Engineer: The target is antibiotic biosynthesis monooxygenase: MAYVVQAVWTARDGEESAVADIVRIITPLSRQEPGNLGYQAHVSTDDPRRFMIYEQYVDAAAFEAHRASAHFQKYVVGDCLARLASREVVAYEPLDP

The starting antibody Fv, numbered sequentially along each chain, is: VH: QVQLVQSGAEVKKPGASVKVSCKASGYTFTRYFMNWMRQAPGQGLEWMGWIIPDTGKATYADKFQGRVTFTLDTSISTAYMELSRLRSDDTAVYYCARTDFGSDIDAEYWGQGTLVTVSS VL: DVVMTQSPLSLPVTLGQPASISCRSSQSLLDKNGNNPLHWYLQKPGQSPQLLIYLASKRFSGVPDRFSGSGSGTDFTLKISRVEAEDVGVYYCMQAYYFPPTFGQGTKLEIK

Co-folded model of the target and the binder:
Amino acid sequence: MAYVVQAVWTARDGEESAVADIVRIITPLSRQEPGNLGYQAHVSTDDPRRFMIYEQYVDAAAFEAHRASAHFQKYVVGDCLARLASREVVAYEPLDP
Amino acid sequence: QVQLVQSGAEVKKPGASVKVSCKASGYTFTRYFMNWMRQAPGQGLEWMGWIIPDTGKATYADKFQGRVTFTLDTSISTAYMELSRLRSDDTAVYYCARTDFGSDIDAEYWGQGTLVTVSS
Amino acid sequence: DVVMTQSPLSLPVTLGQPASISCRSSQSLLDKNGNNPLHWYLQKPGQSPQLLIYLASKRFSGVPDRFSGSGSGTDFTLKISRVEAEDVGVYYCMQAYYFPPTFGQGTKLEIK
Repeated sequence: MAYVVQAVWTARDGEESAVADIVRIITPLSRQEPGNLGYQAHVSTDDPRRFMIYEQYVDAAAFEAHRASAHFQKYVVGDCLARLASREVVAYEPLDP
Repeated sequence: QVQLVQSGAEVKKPGASVKVSCKASGYTFTRYFMNWMRQAPGQGLEWMGWIIPDTGKATYADKFQGRVTFTLDTSISTAYMELSRLRSDDTAVYYCARTDFGSDIDAEYWGQGTLVTVSS
Repeated sequence: DVVMTQSPLSLPVTLGQPASISCRSSQSLLDKNGNNPLHWYLQKPGQSPQLLIYLASKRFSGVPDRFSGSGSGTDFTLKISRVEAEDVGVYYCMQAYYFPPTFGQGTKLEIK
């Protein structure tokens, strides 16, 4: 029943450190959302600009609440997105409970 | 000491634009978000949006999207709010207020306010 | 948007007596850490708002200890243990958990 999200963010050249800092800020804030089941960010071993965030929510409504949060709007929408060259966000269902 | 000093009162006609300035001192300008709020005469407070001085990126409340623009001049630690296509119901006192980046405290210091009157 | 509803809207108080202001949120502001991003401001006559309480219950620097905040989830209260003349003004709650941040309509405190 979990709603799983994979986000892949690629920073613009020179923005890698700022994106990492934002991700470090938003990680604990996302984990404290009532509907969040997990939030873990990763940086590519091959490309320091490329980040992958594995997110789990109780349902799709909980993911929409994440996007509606002030911390998402402040740190992701208000700051991080301008530092990205690309952003891909895809949702999944668990294949095996 | 933290100070936010705003530009003086303005009188405008409907359809015009207004630009309000907010000069910051007493802190590192690029480390804090700058909010804009307004308050119509005899009414409550309304959040308009914020701008991040480090990136120059602004986020607007839906109500103001397309009519308001936030800008900065970091060399003089100054934020600007421009509201276009003014209507009589835009008559209000406009405030800037800072928010600490990375803390749990929001809008902890406010400018003195700028009255904008829109009348024909 | 999250609607913040204050009561009463007008609060006449005798000097030295306690005062209590209610703020209700249309959505829960409670996170898993037990924090509520709910702030209280005072706007004294002719002045800009000033922060009193943040995270529902924490006093901002320089705020007298006669001010206290409590509540969680959807219901919040600001209390003044002994009202002084300098406490006159309009009190606002603001939620900062959901975008956009939203204010209550204000409670005007007056000395009767």

Analyst: Every structure and binding outcome here is a computed prediction, not a measurement.

Engineer: Does heavy-chain F33Q, in CDR-H1, favour or disfavour binding?

Analyst: It is predicted to disfavour binding. The phenylalanine lies against K74 in a target helix, and with glutamine the complex has no reliable modelled arrangement. A flexible amide probably covers the lysine's hydrocarbon stem less well than a ring.

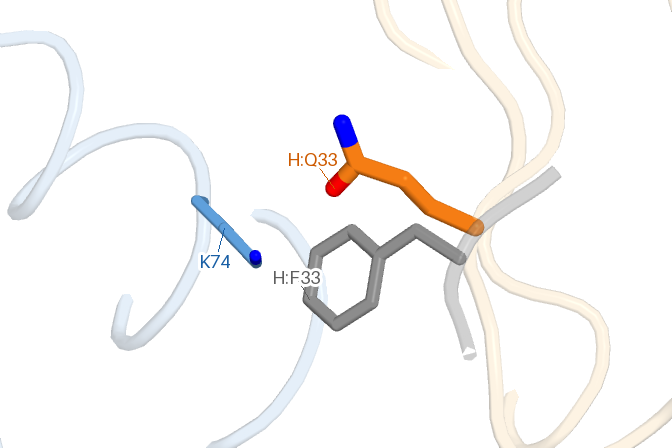
Heavy-chain F33Q beside target K74, with the old side chain gray, the new one orange and the target blue. Each close-up shows one of several predicted models, with close polar atoms joined by dashes; the text goes by what most predictions agree on, which may be fewer bonds.

Engineer: Claim: light-chain N33L, in CDR-L1, binds better than the start. Agree or disagree?

Analyst: Disagree; it is predicted to bind worse. The asparagine rests on target Q32, while the leucine variant cannot be placed with confidence. Leucine is similar in size, so the loss of a polar group beside the glutamine may be what matters.

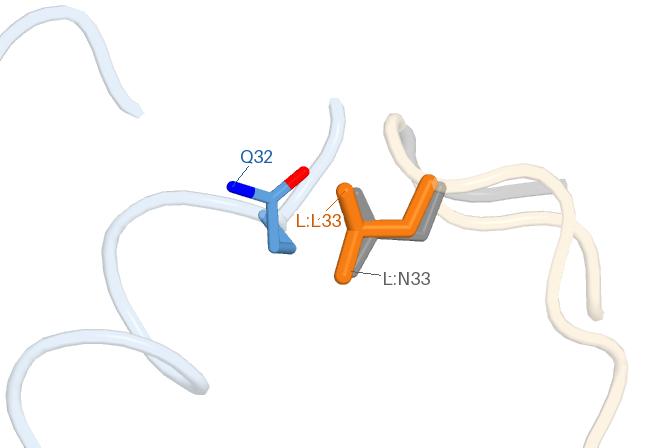
Light-chain N33L beside target Q32.

Engineer: Does heavy-chain F33Y bind less well than the start?

Analyst: Yes, less well in the prediction. The ring that meets target K74 is retained, yet the binding geometry becomes uncertain. That suggests the added hydroxyl is hard to accommodate.

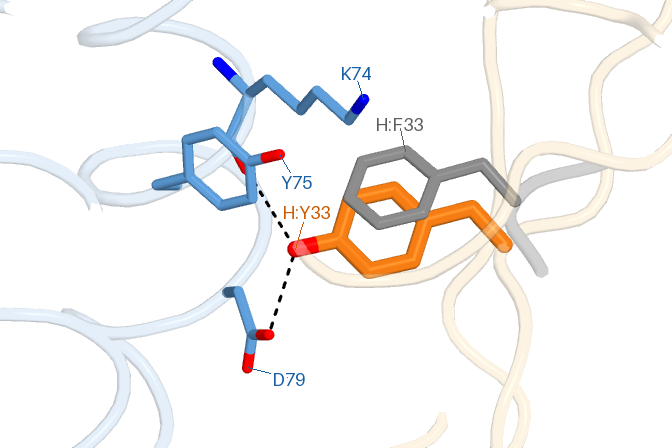
Heavy-chain F33Y with target K74, Y75 and D79.

Engineer: Can I order heavy-chain D106N, in CDR-H3, without worrying about losing binding?

Analyst: No, predicted binding drops sharply. The aspartate only grazes target K74, but asparagine leaves no dependable pose. So slight a contact doesn't explain the drop, though the negative charge might attract the lysine or support the loop's shape.

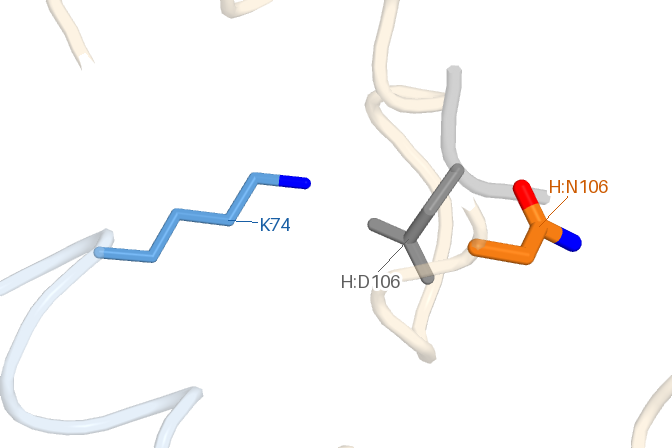
Heavy-chain D106N near target K74.

Engineer: Evaluate light-chain L30T, in CDR-L1: better binder, worse binder, or equivalent?

Analyst: About equivalent, as modelled. Leucine and threonine both just brush target P34, so neither seems to contribute much. The start remains the best design so far.

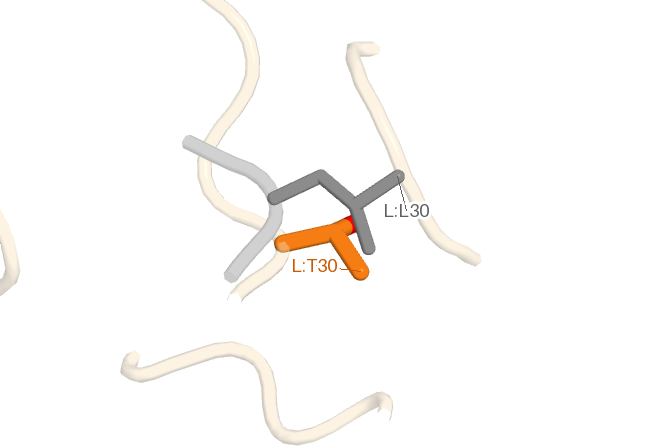
Light-chain L30T, with no target residue close enough to be drawn.

Engineer: Is light-chain K32H, in the same loop, worse at binding?

Analyst: Yes, it is predicted to be far worse. The lysine lies along target Q32, E33 and P34, pairs backbone to backbone with Q32, and hydrogen-bonds to the backbone of target N36. Histidine gives no convincing complex, perhaps because it lacks lysine's reach and steady positive charge.

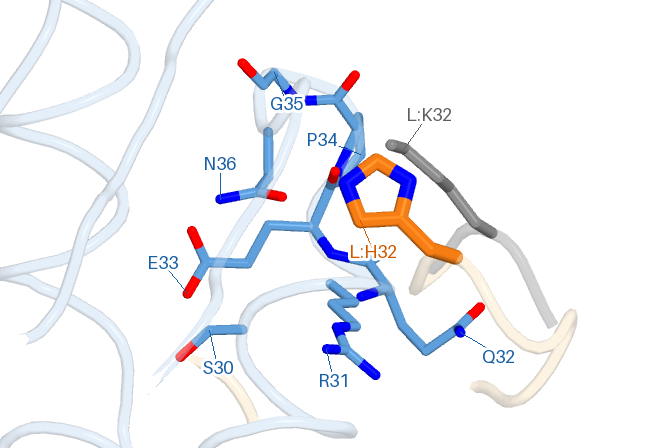
Light-chain K32H laid onto the earlier design's pose, with target Q32, E33, P34 and N36.

Engineer: Does heavy-chain I52F, in CDR-H2, favour or disfavour binding?

Analyst: It strongly favours predicted binding and becomes the best design so far. Isoleucine touches target G78 and D79, whereas phenylalanine settles on D79. Heavy-chain F33 now reaches target G78, and heavy-chain T55 meets target A82, although heavy-chain F101 and G102 lose their contacts with target Y75. The broad ring may seat the neighbouring residues better against this helical surface.

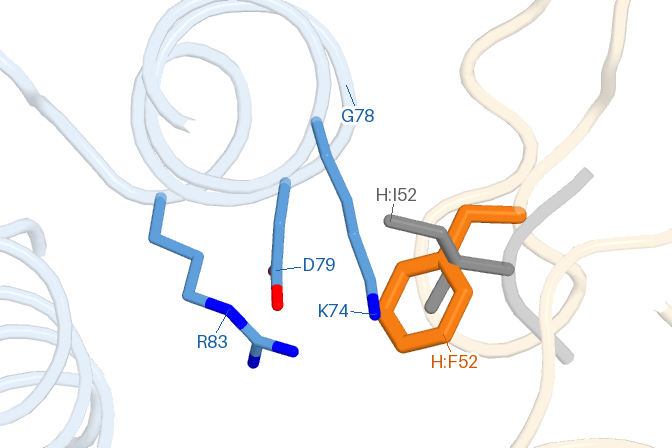
Heavy-chain I52F with target K74, G78, D79 and R83.

Engineer: Claim: adding heavy-chain S103L, in CDR-H3, improves on that design. Agree or disagree?

Analyst: Disagree; computed binding is worse. Serine hardly reaches target Y75, while leucine presses against both K74 and Y75. The added contact doesn't explain the loss, though a small polar residue may suit the loop better.

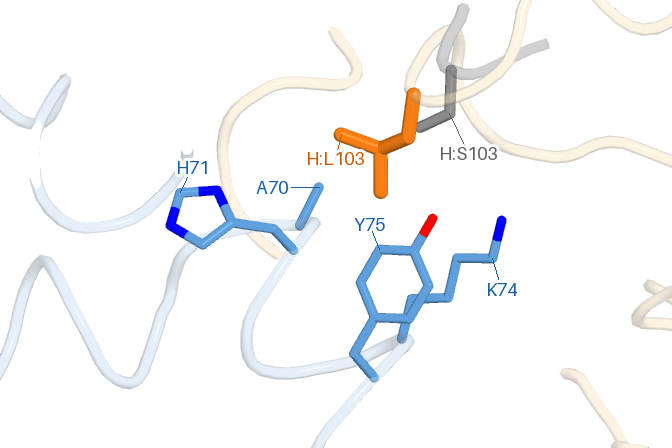
Heavy-chain S103L with target A70, H71, K74 and Y75.

Engineer: Does light-chain K32W bind less well than the best design so far?

Analyst: Yes, far less well by prediction. Here the lysine follows target Q32 through P34 and hydrogen-bonds to the backbone at Q32, E33 and N36. With tryptophan, no trustworthy pose emerges. As with histidine, a rigid ring seems a poor substitute for a slender chain with a charged tip.

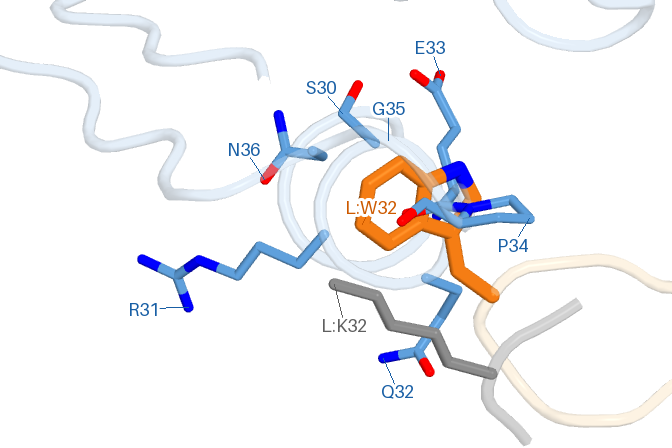
Light-chain K32W laid onto the earlier design's pose, with target Q32, E33, P34 and N36.

Engineer: Can I order heavy-chain F101Y, in CDR-H3, without worrying about losing binding?

Analyst: Yes, binding is expected to improve, and this swap is carried forward with heavy-chain I52F. The phenylalanine has no consistent target contact at this step. Tyrosine lies against target Y75 and D79 and hydrogen-bonds to D79, so its hydroxyl plausibly anchors the ring. Heavy-chain T55 also gains contact with target D79, and heavy-chain D100 gains a backbone hydrogen bond to target K74, while heavy-chain W50 loses target Q73.

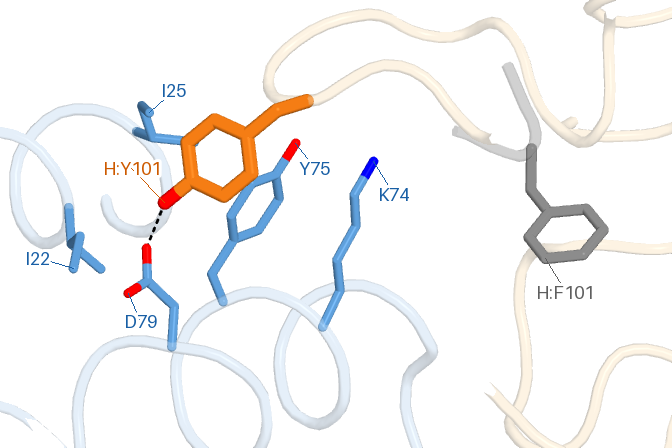
Heavy-chain F101Y, with the old binder laid onto the new pose, among target I22, I25, K74, Y75 and D79.

Engineer: Evaluate heavy-chain F33Y on this background: better, worse, or equivalent?

Analyst: A far worse predicted binder. Phenylalanine touches target K74 and G78; tyrosine keeps both and adds a hydrogen bond to the K74 backbone. The contacts alone don't account for the result. Burying the hydroxyl may cost more than its bond returns.

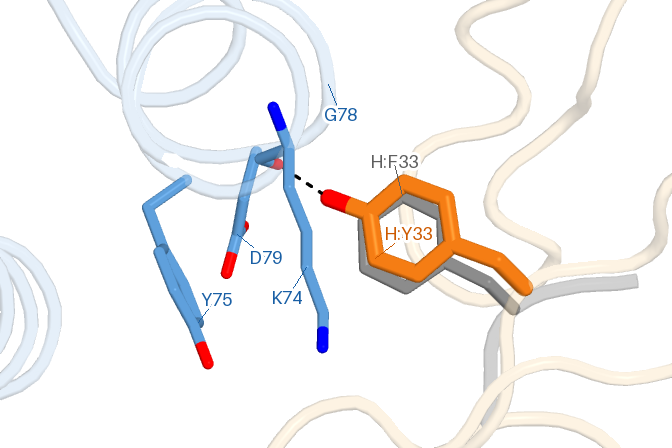
Heavy-chain F33Y with target K74, Y75, G78 and D79.

Engineer: Is light-chain D31L, in CDR-L1, worse at binding than the best design so far?

Analyst: No, it is predicted to be better, and it joins the swaps already kept. Both residues sit against target Q32, but leucine may do so without the cost of stripping water from a charge. Elsewhere, heavy-chain W50 regains target Q73, heavy-chain Y101 reaches target I25, and light-chain Y97 meets target H71, while heavy-chain F33 loses target G78.

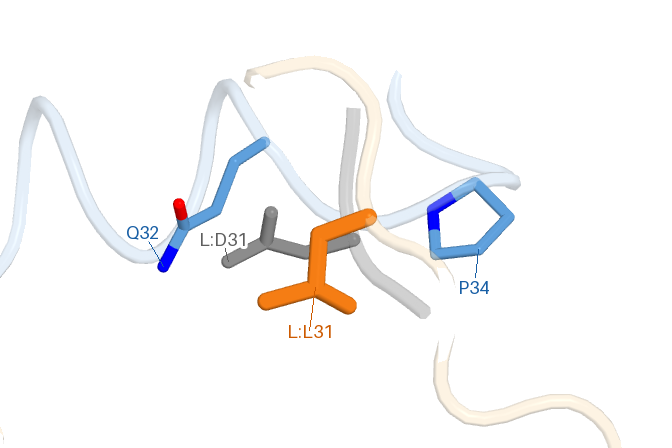
Light-chain D31L with target Q32 and P34.

Engineer: Does heavy-chain T55I, in CDR-H2, favour or disfavour binding?

Analyst: It does neither in the prediction, so threonine stays. Threonine hydrogen-bonds to the backbone of target G78 and touches target D79 and A82. Isoleucine keeps only the D79 contact, and heavy-chain K57 loses target V77. Those interactions appear dispensable or are offset by something less visible.

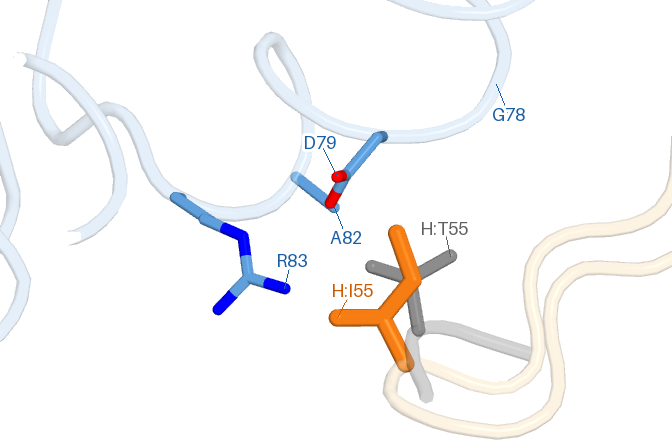
Heavy-chain T55I with target G78, D79, A82 and R83.

Engineer: Claim: heavy-chain F33E is a better binder than the best design so far. Agree or disagree?

Analyst: Disagree; modelled binding is far worse. Glutamate keeps the phenylalanine's contact with target K74 and even forms a salt bridge to it. Taken with glutamine and tyrosine, this suggests the position needs a nonpolar face more than a polar partner for the lysine.

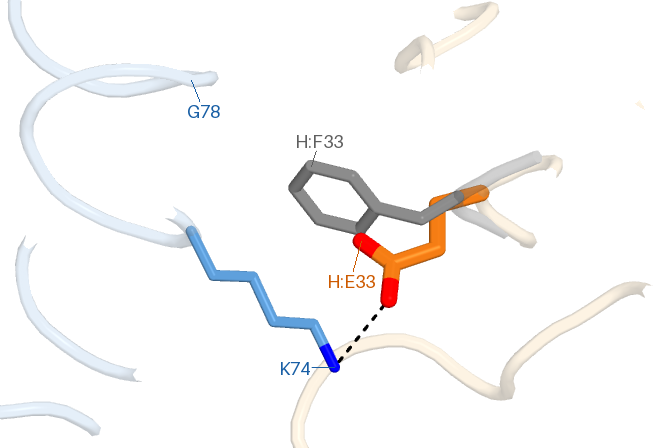
Heavy-chain F33E with target K74 and G78.

Engineer: Does light-chain F99P, in CDR-L3, bind less well?

Analyst: Yes, it is predicted to bind far less well. Phenylalanine rests on target Q73 and makes a backbone-to-backbone hydrogen bond with target A68. Proline touches target S69 and A70 instead, and the pose shifts. Heavy-chain K57 loses target V77, and heavy-chain D100 loses its bond to target K74. Proline has neither an aromatic ring nor a backbone NH, and both absences could matter.

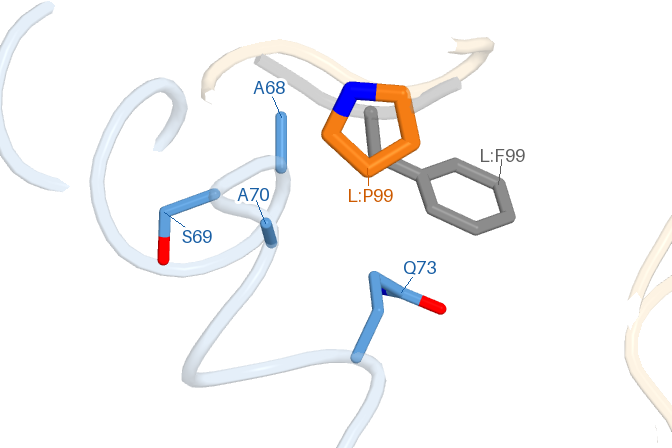
Light-chain F99P with target A68, S69, A70 and Q73.

Engineer: Can I order light-chain F99Y without worrying about losing binding?

Analyst: No, binding is expected to drop. Tyrosine preserves the contacts with target A68 and Q73 and adds A70. Heavy-chain F33 regains target G78, and heavy-chain Y101 trades target I25 for a backbone bond to target K74. However, heavy-chain G102 loses its restored bond to target Y75, light-chain L31 leaves target Q32, and heavy-chain D54 nears the like-charged target D79. The hydroxyl may nudge the whole interface into a poorer fit.

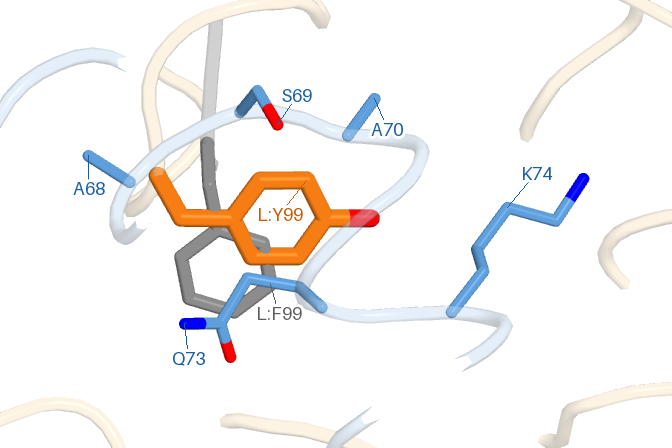
Light-chain F99Y with target A68, S69, A70, Q73 and K74.

Engineer: Evaluate heavy-chain W50D, in CDR-H2: better, worse, or equivalent?

Analyst: A much worse binder, as computed. Tryptophan spans target Q73 and K74, and the aspartate variant has no clear placement. A short acid probably cannot replace that broad surface, even near a lysine.

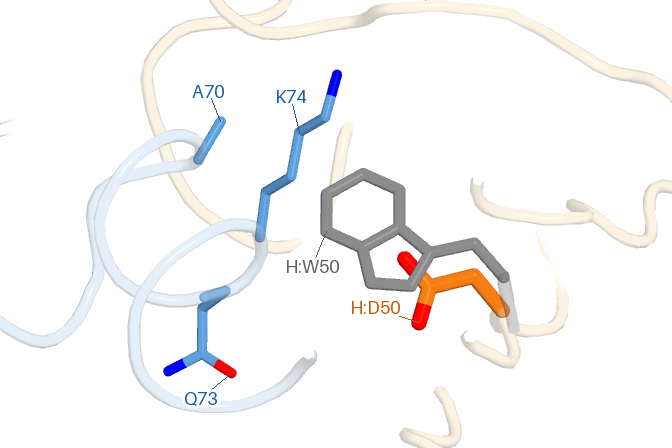
Heavy-chain W50D with target A70, Q73 and K74.

Engineer: Which design ranks highest overall?

Analyst: The one with heavy-chain I52F+F101Y and light-chain D31L. It is predicted to bind far better than the start, with a confidently modelled interface: VH: QVQLVQSGAEVKKPGASVKVSCKASGYTFTRYFMNWMRQAPGQGLEWMGWIFPDTGKATYADKFQGRVTFTLDTSISTAYMELSRLRSDDTAVYYCARTDYGSDIDAEYWGQGTLVTVSS VL: DVVMTQSPLSLPVTLGQPASISCRSSQSLLLKNGNNPLHWYLQKPGQSPQLLIYLASKRFSGVPDRFSGSGSGTDFTLKISRVEAEDVGVYYCMQAYYFPPTFGQGTKLEIK

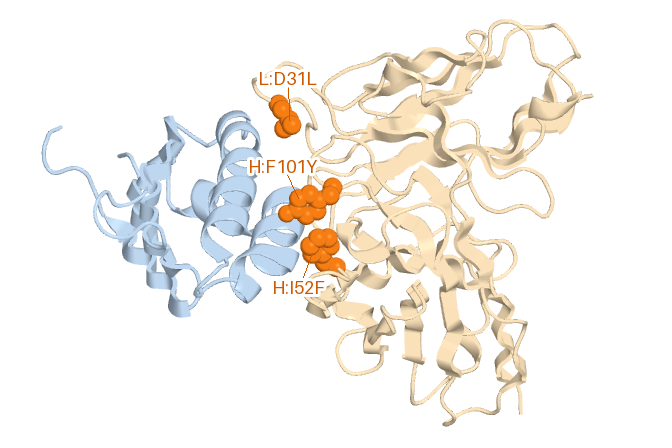
The whole final complex, with the target pale blue, the binder pale orange and the side chains that differ from the start as orange spheres.

Engineer: What does this target want from a binder?

Analyst: The predictions favour aromatic side chains along its helical surface: heavy-chain F33 on target K74, heavy-chain W50 across target Q73 and K74, light-chain F99 on target Q73, and heavy-chain F52 on target D79. They also favour heavy-chain Y101, which can hydrogen-bond to that aspartate.

Around target Q32 and the following loop, they prefer nonpolar light-chain L31, long, positive light-chain K32 and polar light-chain N33, which hydrogen-bonds to Q32 in the final model. Heavy-chain D106 is worth keeping acidic, whereas light-chain L30 and heavy-chain T55 each tolerate the swap tried.

They argue against polar groups at heavy-chain 33, a small acid at heavy-chain 50, leucine at heavy-chain 103, rings at light-chain 32, and proline or tyrosine at light-chain 99. An added hydrogen bond or salt bridge does not by itself mean better predicted binding.